Fitting a nanobody to a helix and loop site on a conserved archaeal protein

The site considered here mixes several kinds of chemistry. Hydrophobic side chains lie beside charged ones, and a loop between helices presents backbone groups that need hydrogen-bond partners. A binder must bury the nonpolar surface without stranding the polar groups. The target is a universally conserved protein from the TACK group of archaea, and the binder is a nanobody, with each chain numbered sequentially. All structures and binding effects are computed, not measured, and may be mistaken.

Target sequence: MEKRLRLPPRIKVLEALSAIADGRVRREGDHYVIVSSDGSRSYTVYLDEAKGLVYSNDNGTVYRGYVGYPIMAVLMMLGLLSFSKELSEGLRGIPWRELNEKYKNYSMVMDIIRRRIGEDKWPLYEKFIDEVLGELRKLNLRLMDKK

Starting nanobody: QVQLQESGGGLVQAGGSLRLSCAASGGTSSIAAMAWFRQAPGKAREFAAGILILGGLTDYEDSVKGRFTISRDNAKNTMYLQMNSLKPEDTAVYYCAAALYVRASSPWREENFDYWGKGTQVTVSS

Predicted starting complex, target first:
């Protein structure tokens, strides 16, 4: 039986928006390729929408068992998760790998992003994150067996 | 700040074809979805066809599936609706609409669209 993926940390929803805004997501035939924020890594995503099965080789999905940001970015591209182009533009050019390596603390990185976005817009991002997490719960995605 | 202008409407005999255009200008970089809605005389305005800008996914009202094709030219910021095999019941004012936000559970609800064109009349005679 395919393993059910857990909901991601909240910040990963923002990383998905950022990947789209940066133009780091592309379709390649029957799968998608997502390039990391510093260009050093690439991730492959396969989706079987009818069966609710997904594959990704990002660390969150592989080692932590949650829906990684590459998966969420693909789901947004396909209209299976909500998407705001305006909110995504506010997250362009964020050096996620550098920030995550430096602070090793999602709350600290989230505070940096909140200050960049500003108090007037931040509630919109919070509401968007809540909406996406609710949608992910209903999708009930399971990890595709690629062995 | 987005402005939408429809064109291509007119009078056509049943079985004929028309191509509608919607030119978008202003803050078009914020658009996440575009759609055609239509309003027949004495009826509410209803969704006909839509396109997600991000992935290009299209969707259609059941009564137009297979007859209507929505498309977009990103370079020209223009959306098109190719309408084939037209029927008298397709007679309506057709409106171009744009949304800044895609809601996955209900992407084509009228209330989710932020900008609207003035509409173009399509009349299909029997």
């Amino acid at each position: 039986m395919e393993k059910r993926l857990r909901l991601p940390p909240r910040i990963k929803v923002l990383e998905a928006l950022s990947a789209i805004a940066d133009g780091r997501v592309r379709r390649e035939g029957d799968h998608y390729v997502i390039v990391s924020s510093d260009g050093s890594r690439s991730y492959t995503v396969y989706l079987d929408e009818a069966k609710g099965l997904v594959y990704s080789n990002d660390n969150g999905t592989v080692y932590r068992g949650y829906v990684g940001y590459p998966i969420m970015a693909v789901l947004m591209m396909l209209g299976l998760l909500s998407f705001s182009k305006e909110l995504s533009e506010g997250l362009r050019g964020i050096p996620w790998r550098e920030l995550n390596e430096k602070y090793k603390n999602y709350s600290m990185v989230m505070d940096i992003i909140r200050r960049r976005i500003g108090e007037d817009k931040w509630p919109l991002y919070e509401k968007f994150i809540d909406e996406v997490l609710g949608e992910l719960r209903k999708l009930n995605l399971r990890l595709m067996d690629k062995k | 700040q987005v402005q939408l202008q429809e064109s291509g409407g007119g009078l056509v005999q049943a079985g004929g074809s028309l191509r509608l255009s919607c030119a978008a200008s202003g803050g078009t970089s914020s658009i996440a979805a575009m759609a055609w809605f239509r309003q027949a005389p004495g009826k509410a305005r209803e969704f006909a066809a839509g396109i997600l800008i991000l992935g290009g996914l299209t969707d259609y009202e059941d009564s137009v599936k297979g007859r209507f094709t929505i498309s977009r030219d990103n370079a020209k910021n223009t959306m098109y609706l190719q309408m084939n095999s037209l029927k008298p019941e397709d007679t309506a004012v057709y409106y171009c609409a744009a949304a800044l936000y895609v809601r996955a559970s209900s992407p084509w609800r009228e209330e989710n669209f932020d900008y609207w064109g003035k509409g173009t009349q399509v009349t299909v005679s029997s």

At the outset, the nanobody's CDR3 runs along the target loop. Val102 and Ala104 hydrogen-bond through their backbones to target Ser82, and Val102 also pairs with the backbone of Phe83, while Tyr101 and Arg103 engage target Glu131. Leu54 in CDR2 rests on target Ile20, Met76, Met77 and Phe83. In CDR1, Ala32 meets Phe83 and the backbone of Ser29 bonds to Lys85. Each step mutates the working design, the best found so far, and is compared with it.

1. Under Leu54Val + Tyr101Lys + Ala104Gln + Ser105Gly, predicted binding suffers severely. In CDR2, Val54 trades target Met76 for Lys85. In CDR3, Lys101 forms a salt bridge with Glu131 but gives up the tyrosine's packing against that residue and Ser82. Gln104 reaches Glu135, which Gly105 no longer brushes. Losing the aromatic ring and enlarging position 104 are both plausible costs, but neither is isolated, and the starting design stays.

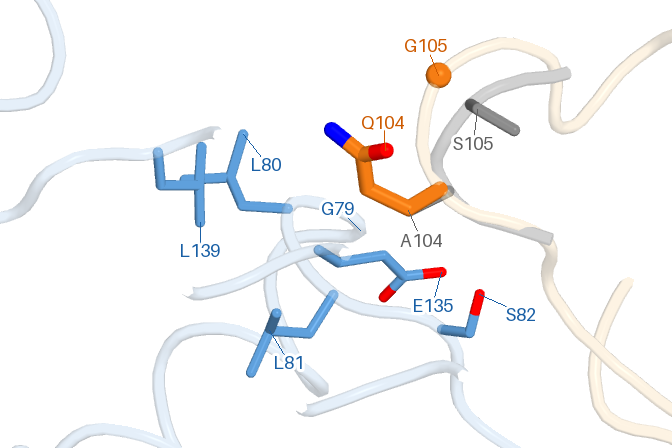
Ala104Gln and Ser105Gly beside target Leu80, Leu81, Ser82 and Glu135, with old side chains gray, new ones orange and target residues blue. Dashes in these pictures mark polar contacts in a single prediction; a bond that most other predictions lack is treated as absent in the text.

2. If the binder carries Ser30Leu, it is expected to bind more strongly. The CDR1 serine only grazes target Lys85, whereas leucine lies against Glu86. Even a charged residue has methylene groups to bury, which may explain why a hydrophobic side chain suits this helix. The variant becomes the working design.

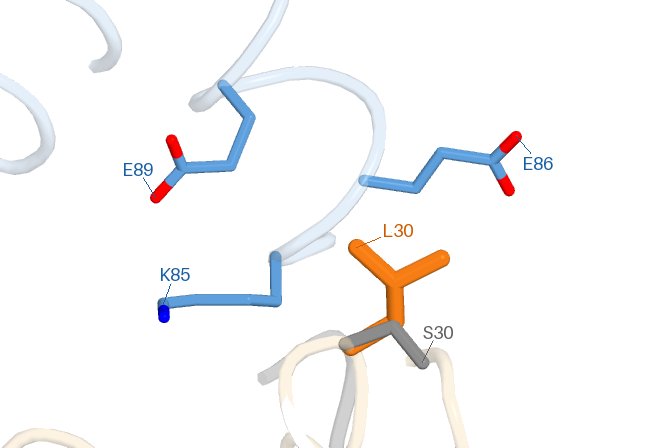
Ser30Leu beside target Lys85, Glu86 and Glu89.

3. In the model, binding after Leu54Ile moves neither up nor down appreciably. Isoleucine retains target Ile20, Met77 and Phe83 and adds Lys85, while binder Leu57 settles against Leu78 and Tyr101 against Ser82. The patch appears to accept either isomer, and leucine is kept.

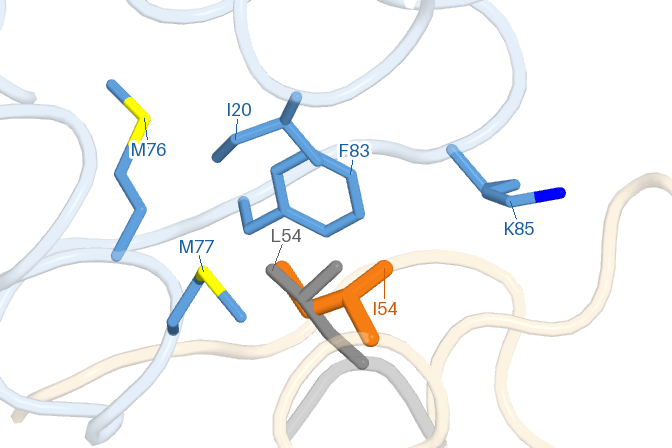
Leu54Ile among target Ile20, Met77, Phe83 and Lys85.

4. Predicted binding under Leu54Val + Leu100Asp + Val102Leu + Arg103Lys is greatly impaired. The model cannot place this variant reliably, so its contacts are unknown. Three mutations fall in the CDR3 stretch that follows the target loop, and one puts a charge near target Phe83. Any of the four could contribute, and none is retained.

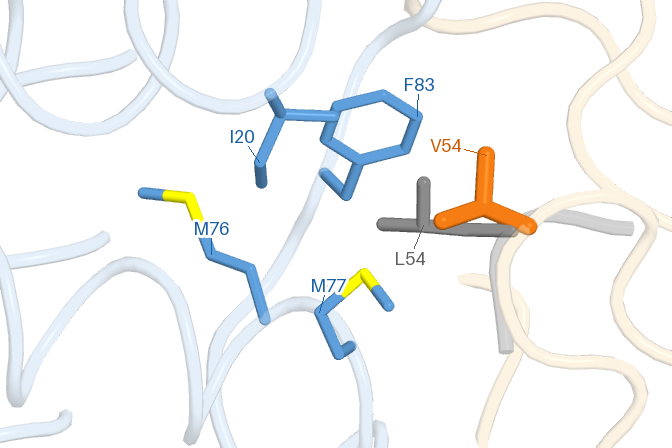
Leu54Val near target Ile20, Met76, Met77 and Phe83, with the variant laid onto the earlier design's pose.

5. The Val102Thr variant is predicted to lose affinity. The backbone hydrogen bonds to target Ser82 and Phe83 survive, so the contacts do not explain the loss. Threonine has nearly the shape of valine, and its hydroxyl may simply be less suited to these surroundings than a methyl group. Valine stays.

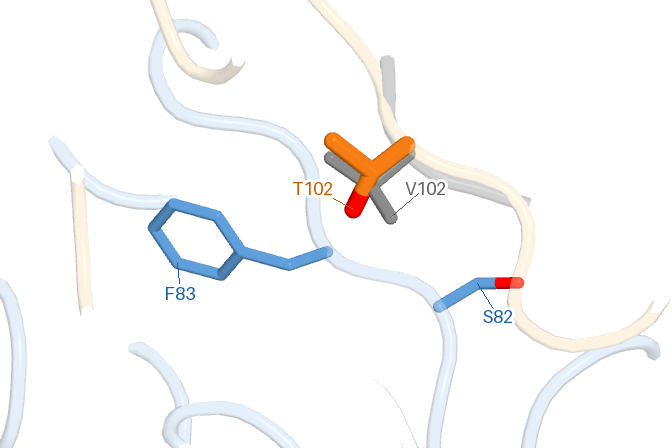
Val102Thr beside target Ser82 and Phe83.

6. As for Arg103Lys, computed binding is essentially unaffected. Arginine's salt bridge to target Glu131 gives way to a glancing approach to Glu131 and Ser82, and binder Tyr101 gains packing on Ser82. The bridge therefore seems to contribute little, and this mutation alone is unlikely to explain step 4. The working design keeps arginine.

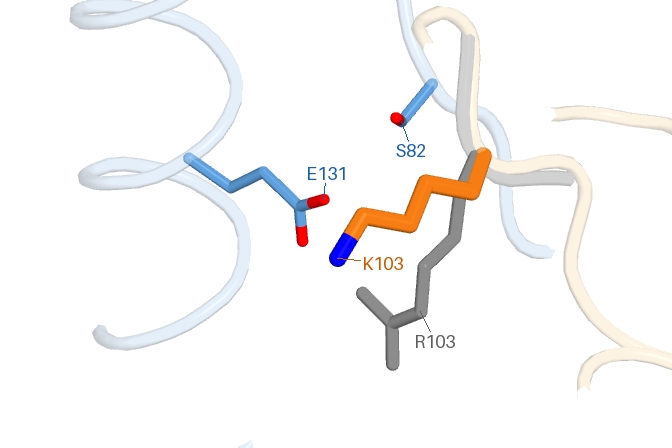
Arg103Lys beside target Ser82 and Glu131.

7. With Ala104Gly, the binder is expected to hold the target less strongly. Alanine sits against target Leu80 and Leu81, and glycine forfeits that packing while keeping the backbone bond to Ser82. New hydrogen bonds, from Gly104 to target Glu135 and from binder Ser105 to the Gly79 backbone, do not compensate. The methyl group probably fills a small hydrophobic recess and may also stiffen CDR3, and it is retained.

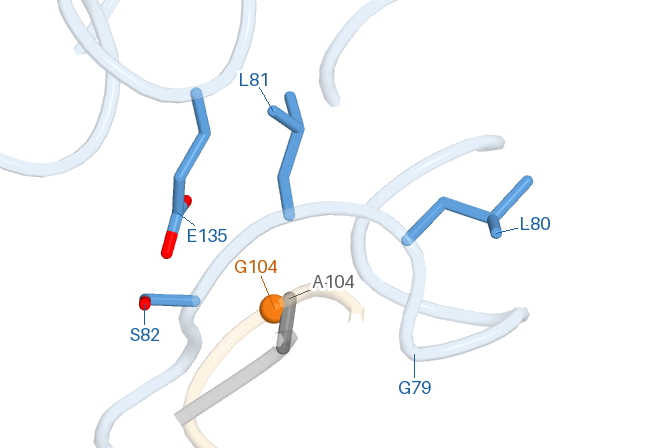
Ala104Gly beside target Gly79, Leu80, Leu81, Ser82 and Glu135.

8. According to the model, binding after Ala104Arg moves sharply downward. No dependable pose emerges to replace the alanine's contacts. A long, charged side chain probably cannot fit where a methyl group meets two target leucines, even with the acidic Glu135 nearby. The mutation is discarded.

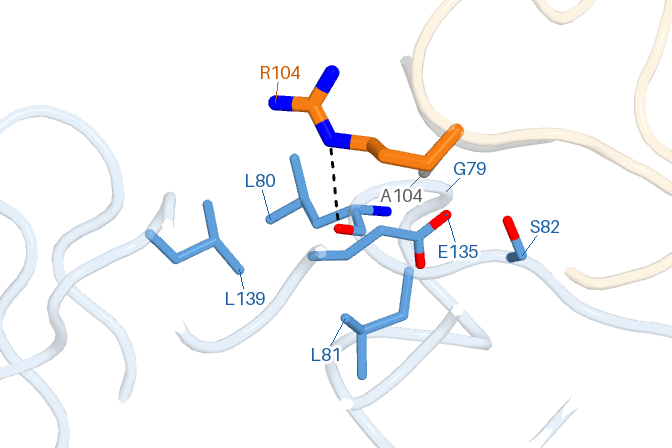
Ala104Arg near target Leu80, Leu81, Ser82 and Glu135.

9. Binding under Leu54Gly is predicted to be impaired. Without a side chain, this CDR2 position loses target Ile20 and Phe83 and scarcely reaches Met77. Leaving that hydrophobic patch uncovered is the likely cost, and the working design is unchanged.

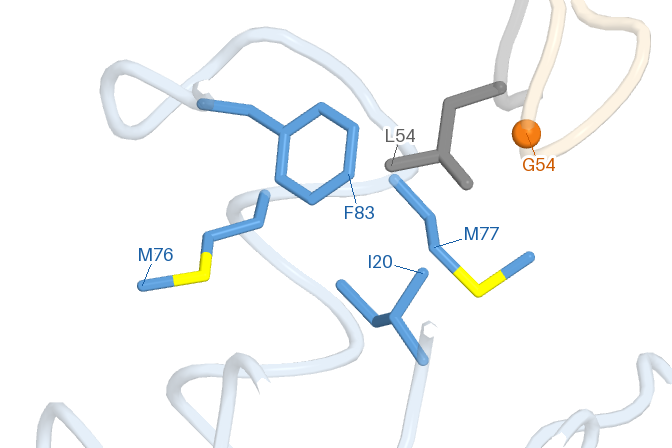
Leu54Gly facing target Ile20, Met76, Met77 and Phe83.

10. The Ala104His variant is predicted to lose much of its affinity. Histidine preserves the alanine's contacts and adds hydrogen bonds to the backbone of target Gly79 and Leu80, so the contacts alone would not suggest a loss. Crowding, or the cost of burying a polar ring, may outweigh those bonds. Alanine stays, having outperformed both smaller and larger replacements.

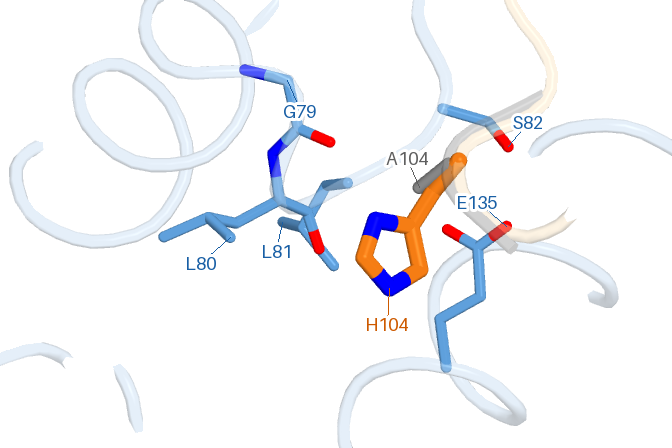
Ala104His beside target Gly79, Leu80, Leu81 and Ser82.

11. In the case of Leu54Pro, modelled binding improves. Proline keeps target Ile20 and Phe83 but releases Met77. Elsewhere, binder Leu57 gains Leu78, Tyr101 exchanges packing on Glu131 for Ser82, and Ala104 loses Leu80. These shifts offer no clear explanation, although proline, unlike glycine, may both cover the patch and restrain CDR2. The variant becomes the working design.

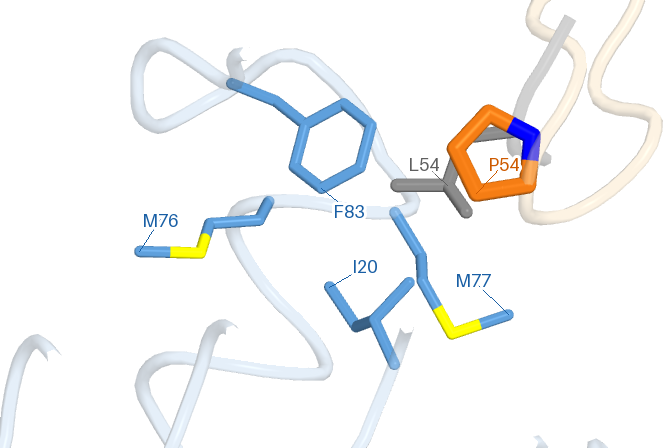
Pro replacing Leu54 beside target Ile20, Met76, Met77 and Phe83.

12. If the binder is changed by Pro54Leu + Gly55Ala + Leu57Val + Pro107Arg, it is expected to bind more strongly. The restored Leu54 regains target Met77, Ala55 packs on that methionine where glycine hardly reached it, and Val57 maintains the contact with Leu78. In CDR3, Arg107 lies against target Gly79 and hydrogen-bonds to its backbone, whereas proline had no lasting contact. Binder Leu30 also gains Lys85, while Tyr101 returns from Ser82 to Glu131 and Ala104 recovers Leu80. Fuller coverage around Met77 and Gly79 may be responsible, but no single mutation can be credited. All four are carried forward.

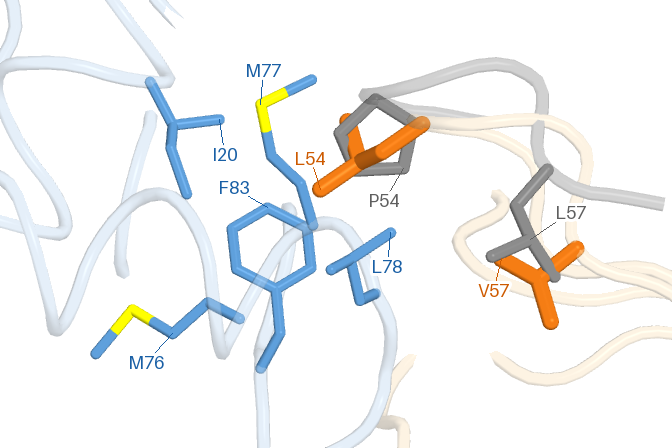
Pro54Leu and Leu57Val beside target Ile20, Met77, Leu78 and Phe83.

13. Computed binding after Leu52Trp moves steeply downward. The CDR2 leucine only skims target Met77, Leu78 and Gly79, while tryptophan presses on Gly79 and Phe83 and bonds to the Met76 backbone. However, binder Ala32 loses Phe83, Ala55 loses Met77, and Tyr101 no longer packs on Glu131. Arg103 also comes close to the like-charged target Lys127. The indole seems to wedge its neighbors out of position, and leucine is kept.

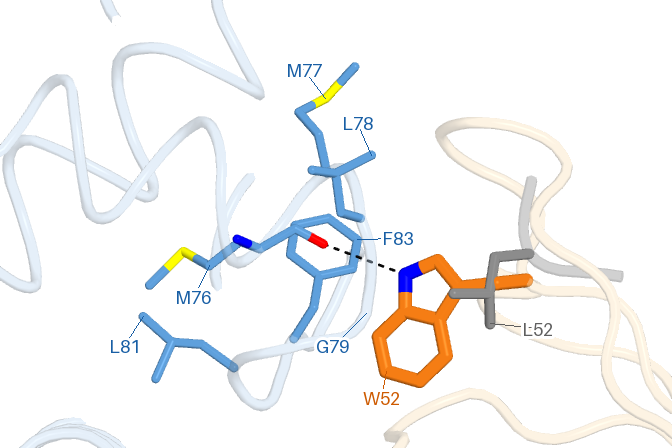
Leu52Trp among target Met76, Met77, Gly79 and Phe83.

14. Predicted binding under Ala32Tyr is heavily impaired. This CDR1 tyrosine still meets target Phe83 and adds a hydrogen bond to the Met76 backbone. Despite some new CDR3 packing, binder Leu54 loses Ile20, Tyr101 loses its packing on Glu131, and the backbone bond from Val102 to Ser82 breaks. As in step 13, a large ring beside Phe83 appears to displace established contacts, so alanine remains.

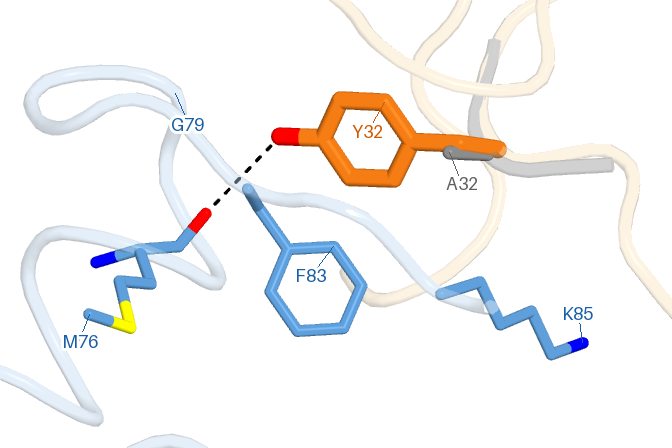
Ala32Tyr beside target Met76, Gly79, Phe83 and Lys85.

15. The Ser29Asn variant is expected to keep roughly the affinity of the working design. At this stage, either residue makes only marginal contact with target Lys85, so exchanging small polar side chains at this edge of CDR1 probably matters little. Serine stays.

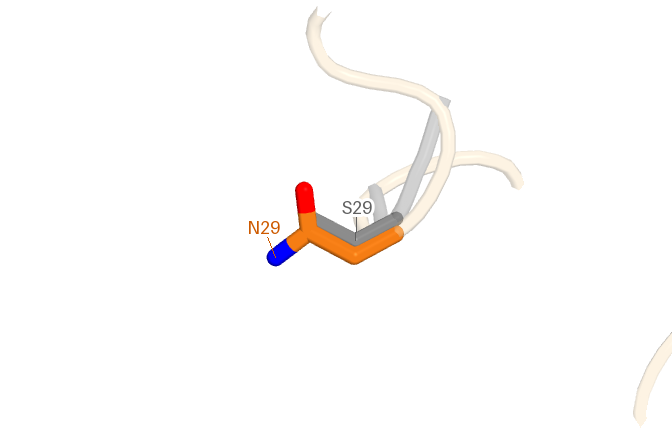
Ser29Asn, with no target residue close enough to be drawn.

The best design overall comes from step 12 and differs from the start by Ser30Leu + Gly55Ala + Leu57Val + Pro107Arg. Its interface is modelled with confidence, and it is predicted to bind far better than the starting nanobody.

Final nanobody: QVQLQESGGGLVQAGGSLRLSCAASGGTSLIAAMAWFRQAPGKAREFAAGILILAGVTDYEDSVKGRFTISRDNAKNTMYLQMNSLKPEDTAVYYCAAALYVRASSRWREENFDYWGKGTQVTVSS

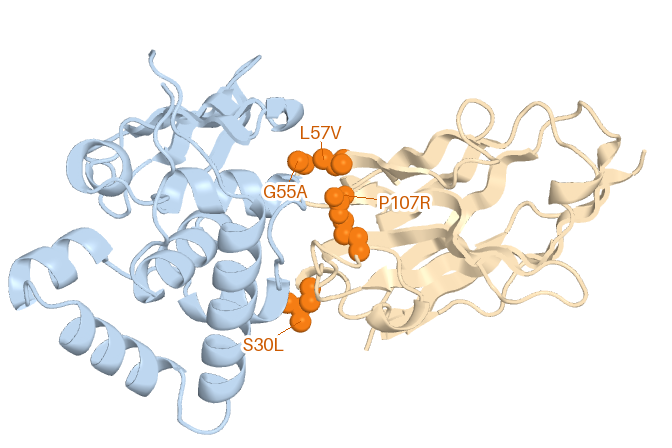
The final complex, with the target pale blue, the binder pale orange and side chains that differ from the start as orange spheres.

The predictions favor a binder whose CDR3 backbone follows target Ser82 to Lys85, bonding through Leu100, Val102 and Ala104. Valine is preferred to threonine at binder position 102, and alanine suits position 104, against target Leu80 and Leu81. Tyr101 spans target Ser84, Phe128 and Glu131, though it is never varied alone, while position 103 accepts arginine or lysine. Position 54 calls for a nonpolar side chain, whether leucine, isoleucine or proline, over target Ile20 and Phe83, and position 30 benefits from leucine against Glu86. Ala55, Val57 and Arg107 cover target Met77, Leu78 and Gly79, but are supported only as a group. The predictions disfavor glycine at 54 or 104, bulky residues at 104, and large aromatic rings at 32 or 52, even when they bring new hydrogen bonds to the target's backbone.